# Tuning a minibinder against an HxlR family transcriptional regulator

The target is an HxlR family transcriptional regulator: MQRSISVCPKLEKAFQILGKKWNGLIIEVLLNGETHFSTISGSIPELSDRMLSARLRELEEMGIIERLVDTGYPIQVTYRLSKMGRELKPILDEVHNWADKWYSGTGTEIEETK

The starting binder is: SLEKAVESFIEVIRDFLPKKTAARLVREVRERATTARAAQDQIMKTARTASRQGKLTPRLVRLLGALMIIAGQLLPPGEQ

Folding the sequences together gives this model.
């Protein structure tokens, strides 16, 4: 007996967001924890700062990430996954499980990551 | 290459896809090697069809979502 899921506007929207170039990698970086813009940018060198800024704005508008402003000194801006965004982890896990099988003979992760 | 990786993932999940869908997805990726948009459209159609048939399981959602992520990396940098 299987439990089935209905495709609703929210699921379609989630797939559309995940299907944009870079969004999977951005979410992957944030699964490792709350961090700054510069750390995300450095983790994805092919992604321009202008595009990263636009993607973070979109993801925030969709409720997948949160932008945090710590008004202490110095002022700090960080990003983290929201509760909704963390629920995407099982999908990202499937990507990693597949990558492990594809590259297991080399002992490396996707691209240059080791 | 990412195109070959997308084909590999499709083969891994073939048993969870409708019969002709895997071959169609592989053909779409090969015929439009610089874009995965047609594959993404087919993934959404697959999800909708499975949902109407009561066959869209949580596992299938995870696998199709992963395929969307992987296919998205094949898009041109400025495409979205």
């Amino acid at each position: 007996m299987q439990r089935s899921i209905s495709v609703c506007p929210k699921l379609e929207k989630a797939f559309q967001i995940l299907g944009k170039k870079w969004n999977g990698l951005i979410i992957e970086v944030l699964l490792n924890g709350e961090t700054h813009f510069s750390t995300i940018s450095g983790s994805i060198p092919e992604l321009s700062d202008r595009m990263l800024s636009a993607r973070l704005r979109e993801l925030e508008e969709m409720g997948i990430i949160e932008r945090l402003v710590d008004t202490g000194y110095p002022i700090q801006v960080t990003y983290r996954l929201s509760k909704m965004g963390r629920e995407l982890k099982p999908i990202l896990d499937e990507v990693h499980n597949w990558a492990d099988k594809w590259y297991s003979g080399t002992g490396t992760e996707i691209e240059e990551t080791k | 290459s990412l195109e070959k990786a997308v084909e590999s993932f499709i083969e891994v999940i073939r048993d969870f896809l409708p019969k002709k869908t895997a071959a169609r997805l592989v053909r779409e990726v090969r015929e439009r090697a610089t874009t995965a948009r047609a594959a993404q459209d087919q993934i959404m159609k697959t999800a909708r069809t499975a949902s109407r048939q009561g066959k869209l399981t949580p596992r299938l959602v995870r696998l199709l979502g992963a395929l969307m992520i992987i296919a998205g990396q094949l898009l041109p940098p400025g495409e979205q």

Every structure and binding outcome here is a computed prediction, and nothing has been measured.

## 1. What does Gly54→Ser/Leu56→Ile do to the binder?

It is predicted to bind much worse, so the starting design remains the parent, the best design so far and the basis for the next step. In the parent, binder Leu56 rests against target Ile5 and shares a backbone hydrogen bond with it, while Gly54 grazes target Ser4. The variant cannot be placed reliably on the target, perhaps because the changes distort this binder loop.

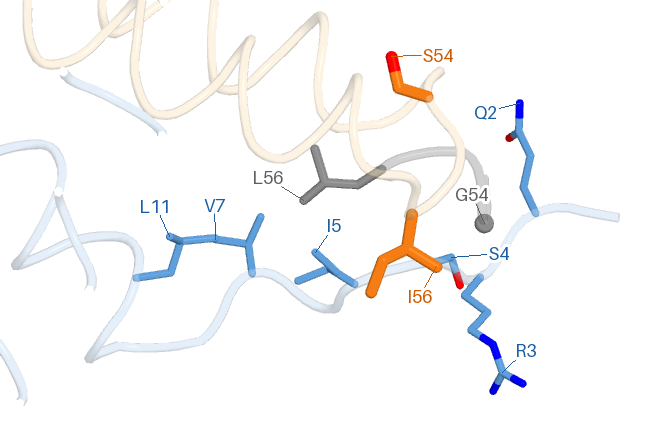
Leu56→Ile/Gly54→Ser overlaid on the parent's pose near target Ser4, Ile5 and Val7, with old side chains gray, new ones orange and target residues blue. Here and below, any dashes link polar atoms that lie close in one sampled model; the discussion ignores those that don't recur across predictions.

## 2. How does Lys4→Pro/Gln53→Glu fare?

The modelled interface improves greatly, and this becomes the parent. Neither new residue holds a steady contact, so direct interactions do not explain the gain. Elsewhere, binder Arg48 reaches target Val7, the Lys55 backbone bonds to target Ser4, and Phe16 replaces Phe9 against target Trp98, suggesting that the binder settles differently.

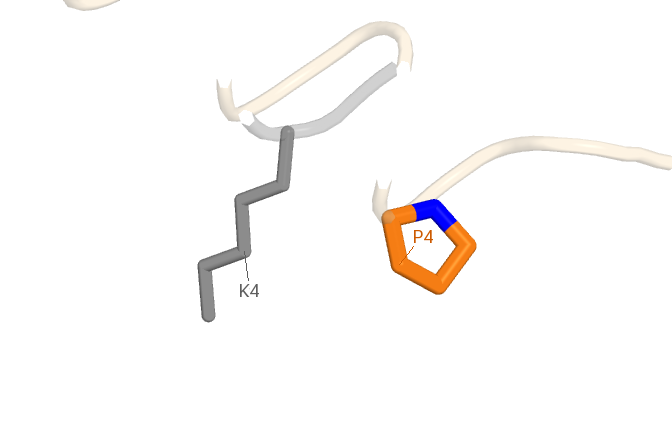
Lys4→Pro, with the old binder laid onto the new pose and no target residue near enough to draw.

## 3. What comes of Lys19→Pro/Ala39→Leu/Gly65→Ala?

These changes are predicted to strengthen binding, and all three carry forward. Binder positions 19 and 39 make no lasting contact. In helix 4, Ala65 packs against target Phe15 and Ile91, which glycine only brushed. A methyl group filling a small hydrophobic gap is a plausible cause, though this step does not isolate it.

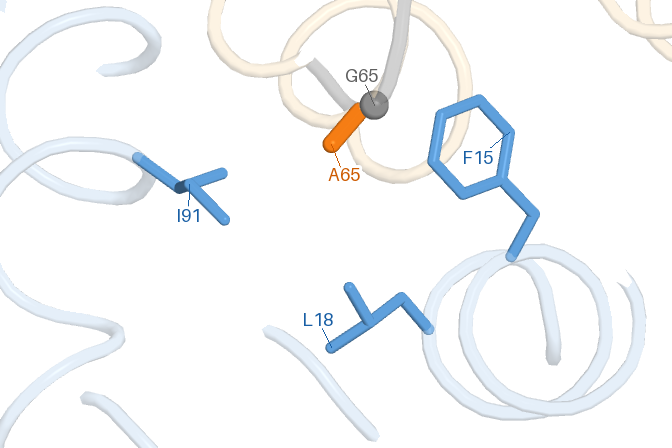
Gly65→Ala beside target Phe15, Leu18 and Ile91.

## 4. What about Ser51→Ala/Arg62→Val/Glu79→Met?

By the model, this variant is far less likely to bind, and it is dropped. Alanine lacks the hydroxyl with which binder Ser51 bonds to the backbone of target Ile5 and Val7. Val62 keeps target Ile91 but gives up arginine's contact with target Pro90 and its salt bridge to Glu94. Either loss could matter, while binder position 79 had little contact to lose.

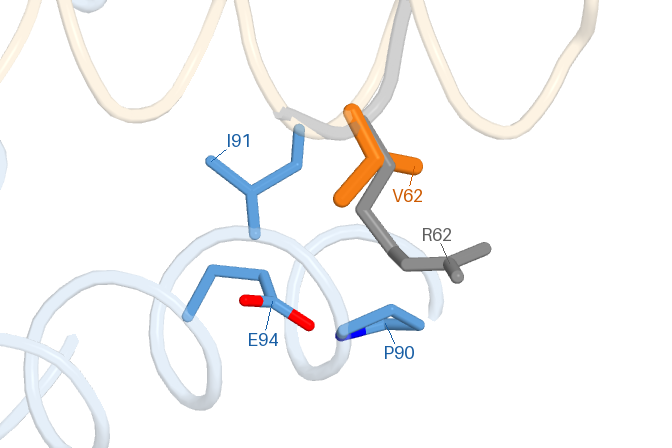
Arg62→Val facing target Pro90, Ile91 and Glu94.

## 5. Where does Gly54→Asn/Gly78→Ser lead?

Predicted binding is about the same, and the parent stays. Binder Asn54 skims target Ser4 just as glycine did, and Ser78 loses only a faint touch on target Met51. Neither loop position appears to contribute much.

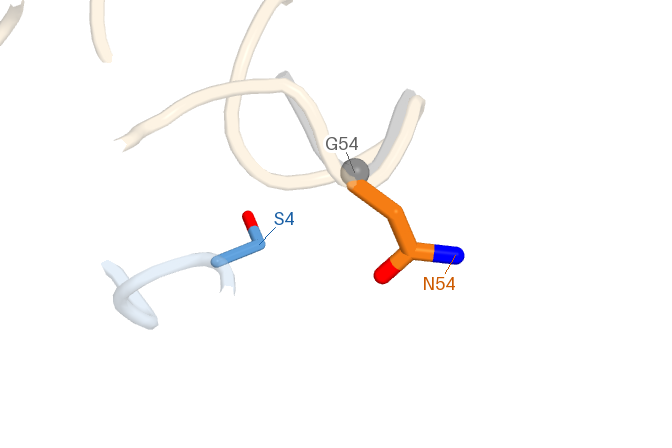
Gly54→Asn next to target Ser4.

## 6. What happens with Ala50→Thr/Leu75→Thr?

The modelled interface deteriorates sharply, so neither change is kept. The local contacts offer little explanation: binder Thr75 preserves leucine's interactions with target Lys21, and Thr50 hardly reaches target Ser4. Farther away, binder Pro4 lets go of target Trp98 and Trp102, and Ser8 loses its hydrogen bond to that same Trp98, hinting at a shift in helix 1.

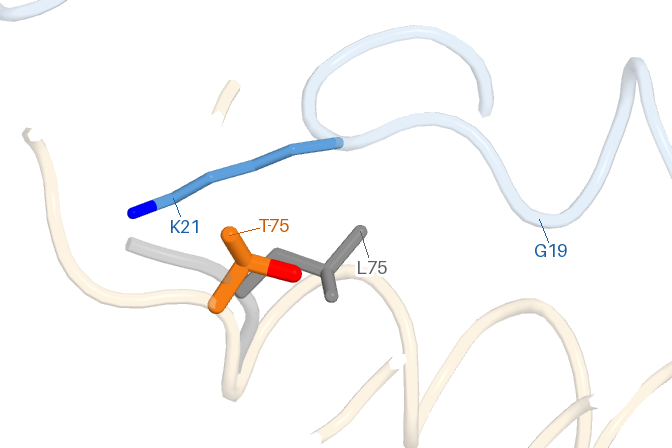
Leu75→Thr near target Gly19 and Lys21.

## 7. How does Gly54→Leu/Arg62→Ala/Glu79→Gly play out?

The trio is predicted to weaken binding severely and is discarded. No dependable pose emerges, so the new contacts are unknown. Alanine could hardly reproduce binder Arg62's reach across target Pro90, Ile91 and Glu94, but the two loop changes may share the blame.

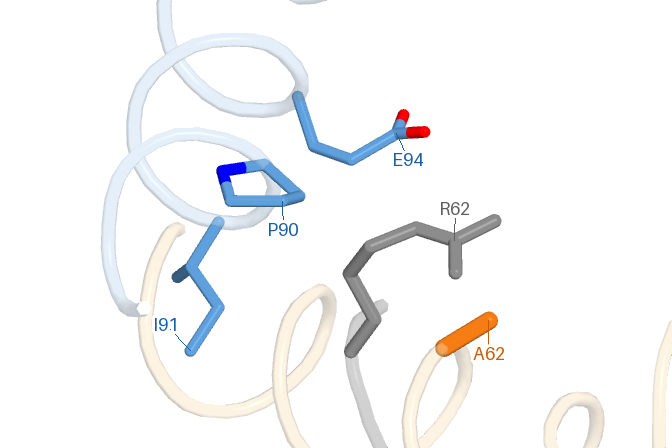
Arg62→Ala superimposed on the parent's pose, with target Pro90, Ile91 and Glu94.

## 8. What is the effect of Pro4→Gln/Val61→Ile/Pro77→Asp?

This design is predicted to bind much worse, and the parent stands. Binder Gln4 still meets target Trp98 and Trp102, while Ile61 touches target Ile5 and Leu11 in addition to Phe15. Asp77 makes only glancing contacts, and binder Gln73 loses its backbone bond to target Lys21. Crowding at position 61 or the loss of a rigid proline might be responsible.

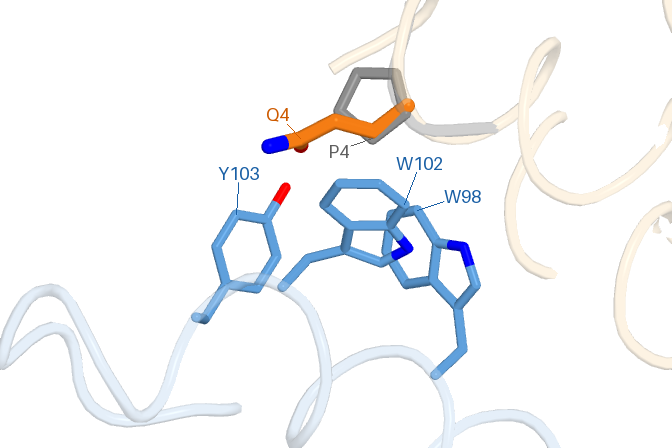
Pro4→Gln alongside target Trp98, Trp102 and Tyr103.

## 9. What follows from Ala5→Leu/Ile70→Thr?

Binding becomes less likely, by the model, and the pair is set aside. Binder Leu5 gains contact with target Trp98 as Pro4 loses it. Thr70 also touches that tryptophan but no longer reaches target Val95. A smaller, polar side chain probably suits this greasy patch less well than isoleucine.

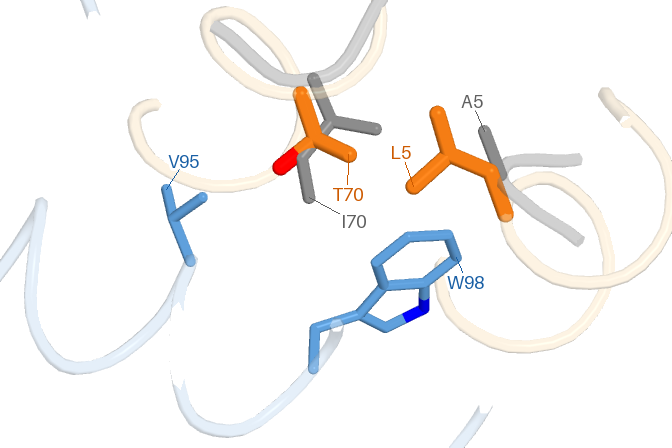
Ile70→Thr and Ala5→Leu around target Val95 and Trp98.

## 10. How about Phe16→His/Gln42→Leu/Glu79→Asp?

The prediction scarcely moves, leaving the parent in place. Binder positions 16 and 42 have no stable target contact before or after. Asp79 adds a backbone hydrogen bond to target Arg55, but a bond so near the chain's end may be worth little.

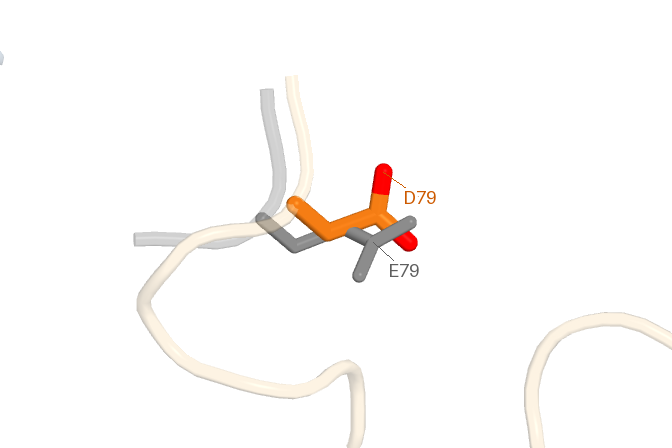
Glu79→Asp, with no target residue close enough to be shown.

## 11. What does Gln42→Met/Lys55→Arg/Arg59→Lys bring?

The variant is expected to bind about as well as the parent and does not replace it. Binder Arg55 turns a light touch on target Ser4 into a backbone hydrogen bond, while positions 42 and 59 stay out of steady contact. All three changes preserve charge, which may help explain the tolerance.

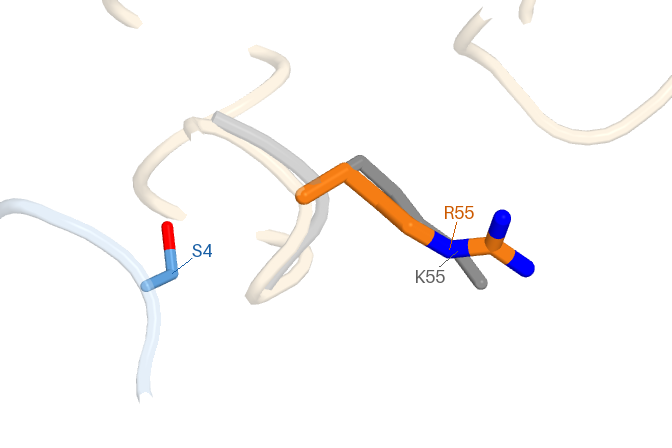
Lys55→Arg beside target Ser4.

## 12. How does the model judge Pro58→Gln/Ala65→Trp/Ile69→Val?

It predicts far weaker binding, and the changes are dropped. Binder Trp65 bonds to the backbone of target Ala14 and spreads onto target Leu18 and Leu88. Gln58 loses proline's contact with target Gln2, while Val69 retains target Leu18 and Val95. Tryptophan may be too bulky for a space that suits alanine, despite its extra contacts.

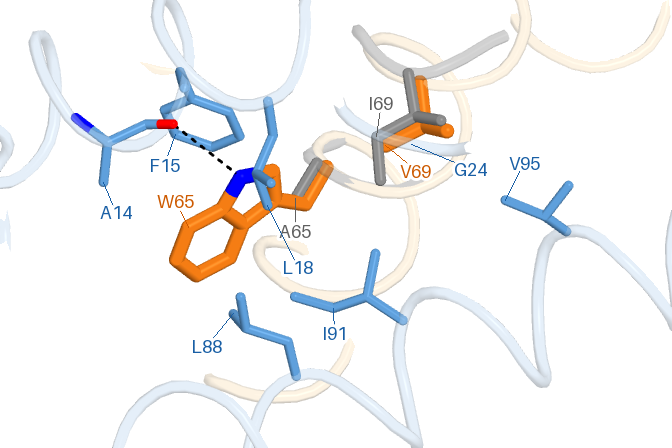
Ala65→Trp and Ile69→Val among target Ala14, Phe15, Leu18, Leu88, Ile91 and Val95.

## 13. What happens with Ser51→Val/Ala65→Tyr?

The modelled interface deteriorates badly, so the parent remains. Binder Val51 still touches target Val7 but cannot make serine's hydrogen bonds. Tyr65 reaches the backbone of target Leu11 and several hydrophobic side chains, while binder Val61 loses target Phe15. Both the missing hydroxyl at 51 and a wedging ring at 65 are plausible causes.

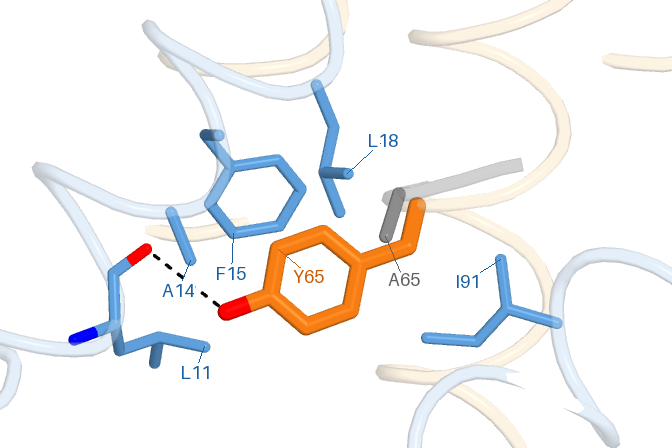
Ala65→Tyr amid target Leu11, Ala14, Phe15, Leu18 and Ile91.

## 14. Where does Ala65→Phe/Ala66→Trp lead?

The pair is predicted to weaken binding and is not kept. Binder Phe65 touches the same residues as tyrosine did, and Trp66 bonds to target Glu94 and leans on target Trp98. However, binder Val61 loses target Phe15, Arg62 loses target Pro90, and Glu11 loses its salt bridge to target Lys101. The added bulk seems to displace existing contacts.

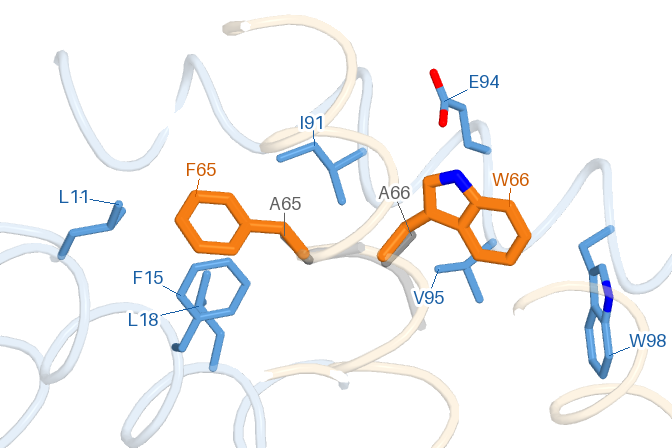
Ala65→Phe/Ala66→Trp with target Phe15, Ile91, Glu94 and Trp98.

## 15. How does Pro4→Lys/Pro77→Asp fare?

It is predicted to bind worse, and the parent holds. Binder Lys4 keeps contact with target Trp98 and Trp102. Asp77 forms a salt bridge with target Lys21, but binder Gln73 loses its backbone bond to that lysine. Read alongside step 2, this suggests that proline is useful at position 4, possibly by shaping the start of helix 1.

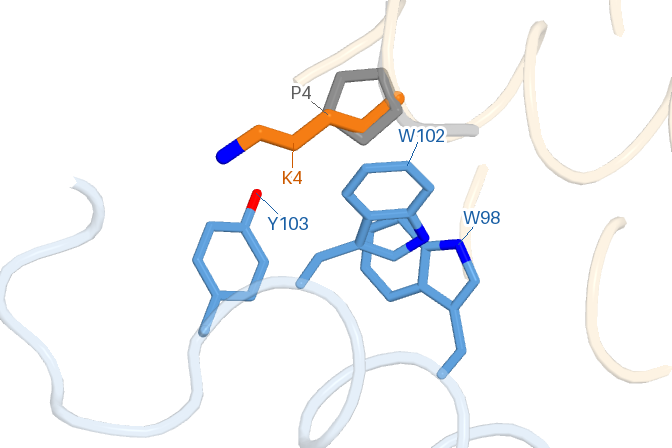
Pro4→Lys near target Trp98, Trp102 and Tyr103.

## 16. What comes of Leu56→Phe/Ala65→Gly?

Modelled binding is essentially level, so the parent is retained. Binder Phe56 keeps the loop's backbone bonds and extends to target Val7 and Leu11. Gly65 largely withdraws from target Phe15 and Ile91, and binder Arg62 loses its salt bridge to target Glu94. Gains and losses may cancel, and that bridge appears dispensable here.

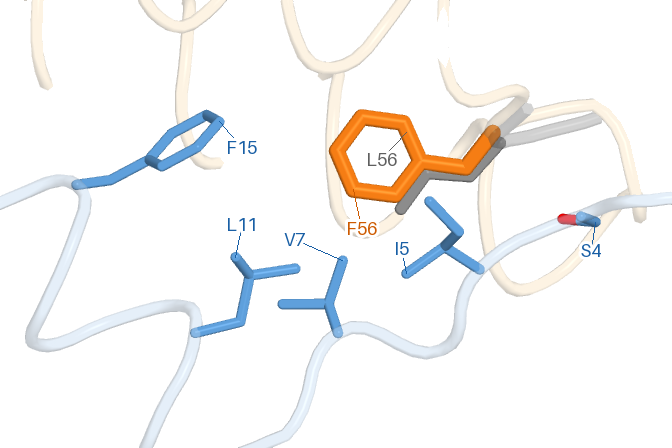
Leu56→Phe by target Ser4, Ile5, Val7, Leu11 and Phe15.

## 17. What about Ala50→Gln/Pro77→Ser?

The model finds binding much less likely, and the variant is discarded. Binder Gln50 only grazes target Ser4, and Ser77 gives up a marginal contact with target Lys21. In helix 1, Pro4 loses target Trp98, and Ser8 loses its bonds to target Trp98 and Trp102. The echo of step 6 suggests that enlarging Ala50 shifts the binder, though neither step tests that alone.

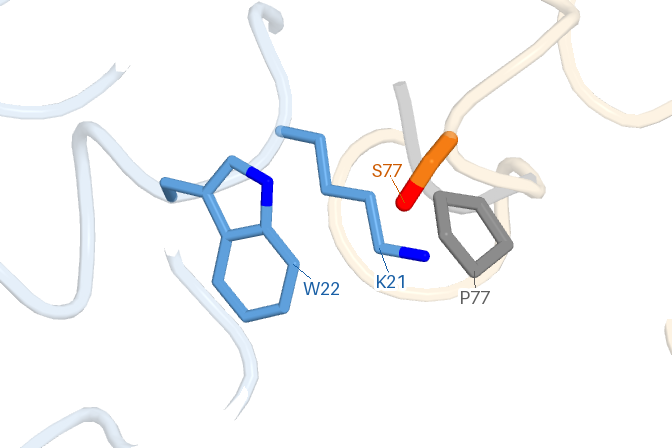
Pro77→Ser with target Lys21 and Trp22.

## 18. What does Asp15→Lys/Pro77→Asp/Gly78→Asn do?

Predicted binding is roughly unchanged, and the parent stays. Binder Lys15 and Asn78 make no persistent contact. Asp77 again pairs with target Lys21 as binder Gln73's backbone bond disappears. That trade looks neutral here, which points toward Lys4 as the liability in step 15.

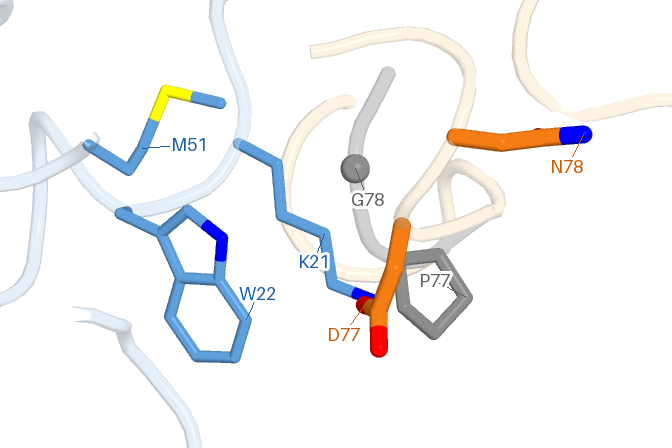
Pro77→Asp/Gly78→Asn near target Lys21, Trp22 and Met51.

## 19. How does Ala5→Ile/Arg62→Leu/Ile70→Phe play out?

This combination is predicted to bind far worse and is dropped. Binder Ile5 settles against target Trp98, and Phe70 extends to target Ala99 and Tyr103, but Ser8 loses its bond to target Trp102. Leu62 keeps arginine's packing partners without its charge, and binder Arg59 takes over the bridge to target Glu94. Crowding near the tryptophans, the loss of Arg62, or both could be responsible.

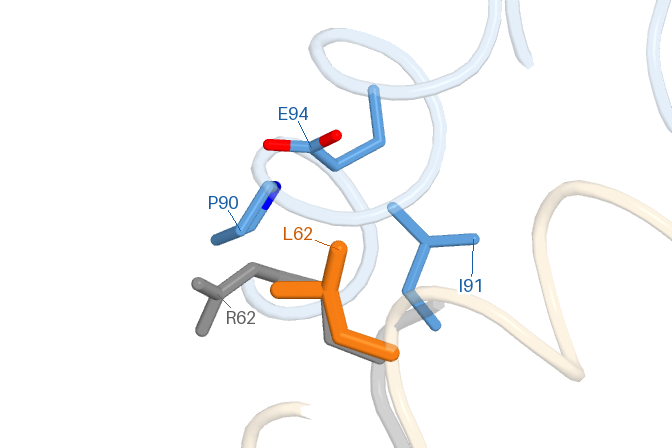
Arg62→Leu opposite target Pro90, Ile91 and Glu94.

## What does this target want from a binder?

The best design comes from step 3 and carries Lys4→Pro/Lys19→Pro/Ala39→Leu/Gln53→Glu/Gly65→Ala. It is predicted to bind far better than the start, with a confidently modelled interface.

Its sequence is: SLEPAVESFIEVIRDFLPPKTAARLVREVRERATTARALQDQIMKTARTASREGKLTPRLVRLLAALMIIAGQLLPPGEQ

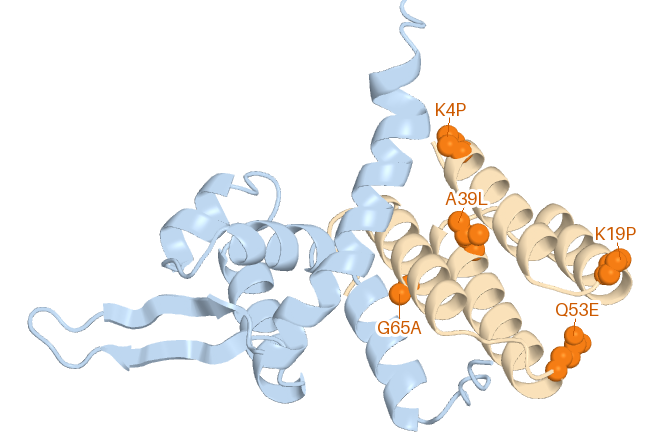
The whole final complex, with the target pale blue, the binder pale orange and side chains that differ from the start as orange spheres.

The predictions favor a snug hydrophobic center. Binder Met44, Val61, Leu64, Ala65 and Met68 gather around target Phe15, while Ile69 and Ile70 cover target Leu18, Val95 and Trp98. Position 65 does best small, since every variant with an aromatic ring there loses ground. So do both variants that replace Ile70, although all of these carry other changes too.

Around that center, the model prefers serine at binder position 51, bonding to the backbone of target Ile5 and Val7, with leucine or possibly phenylalanine at 56. It also favors arginine at 62, lying across target Pro90, Ile91 and Glu94, apparently for more than its salt bridge alone. Binder Pro4 and Ser8 suit target Trp98 and Trp102. Further polar contacts, never directly tested, join binder Arg48 to target Glu12, Glu11 to target Lys101, and Gln40 and Gln73 to the target's backbone.

The predictions argue against enlarging binder Ala50, removing Ser51's hydroxyl, replacing Arg62 or adding bulk to helix 4 simply to touch more of the target. Binder positions 42, 78 and 79 look more forgiving, but the changes tried there bring no predicted gain.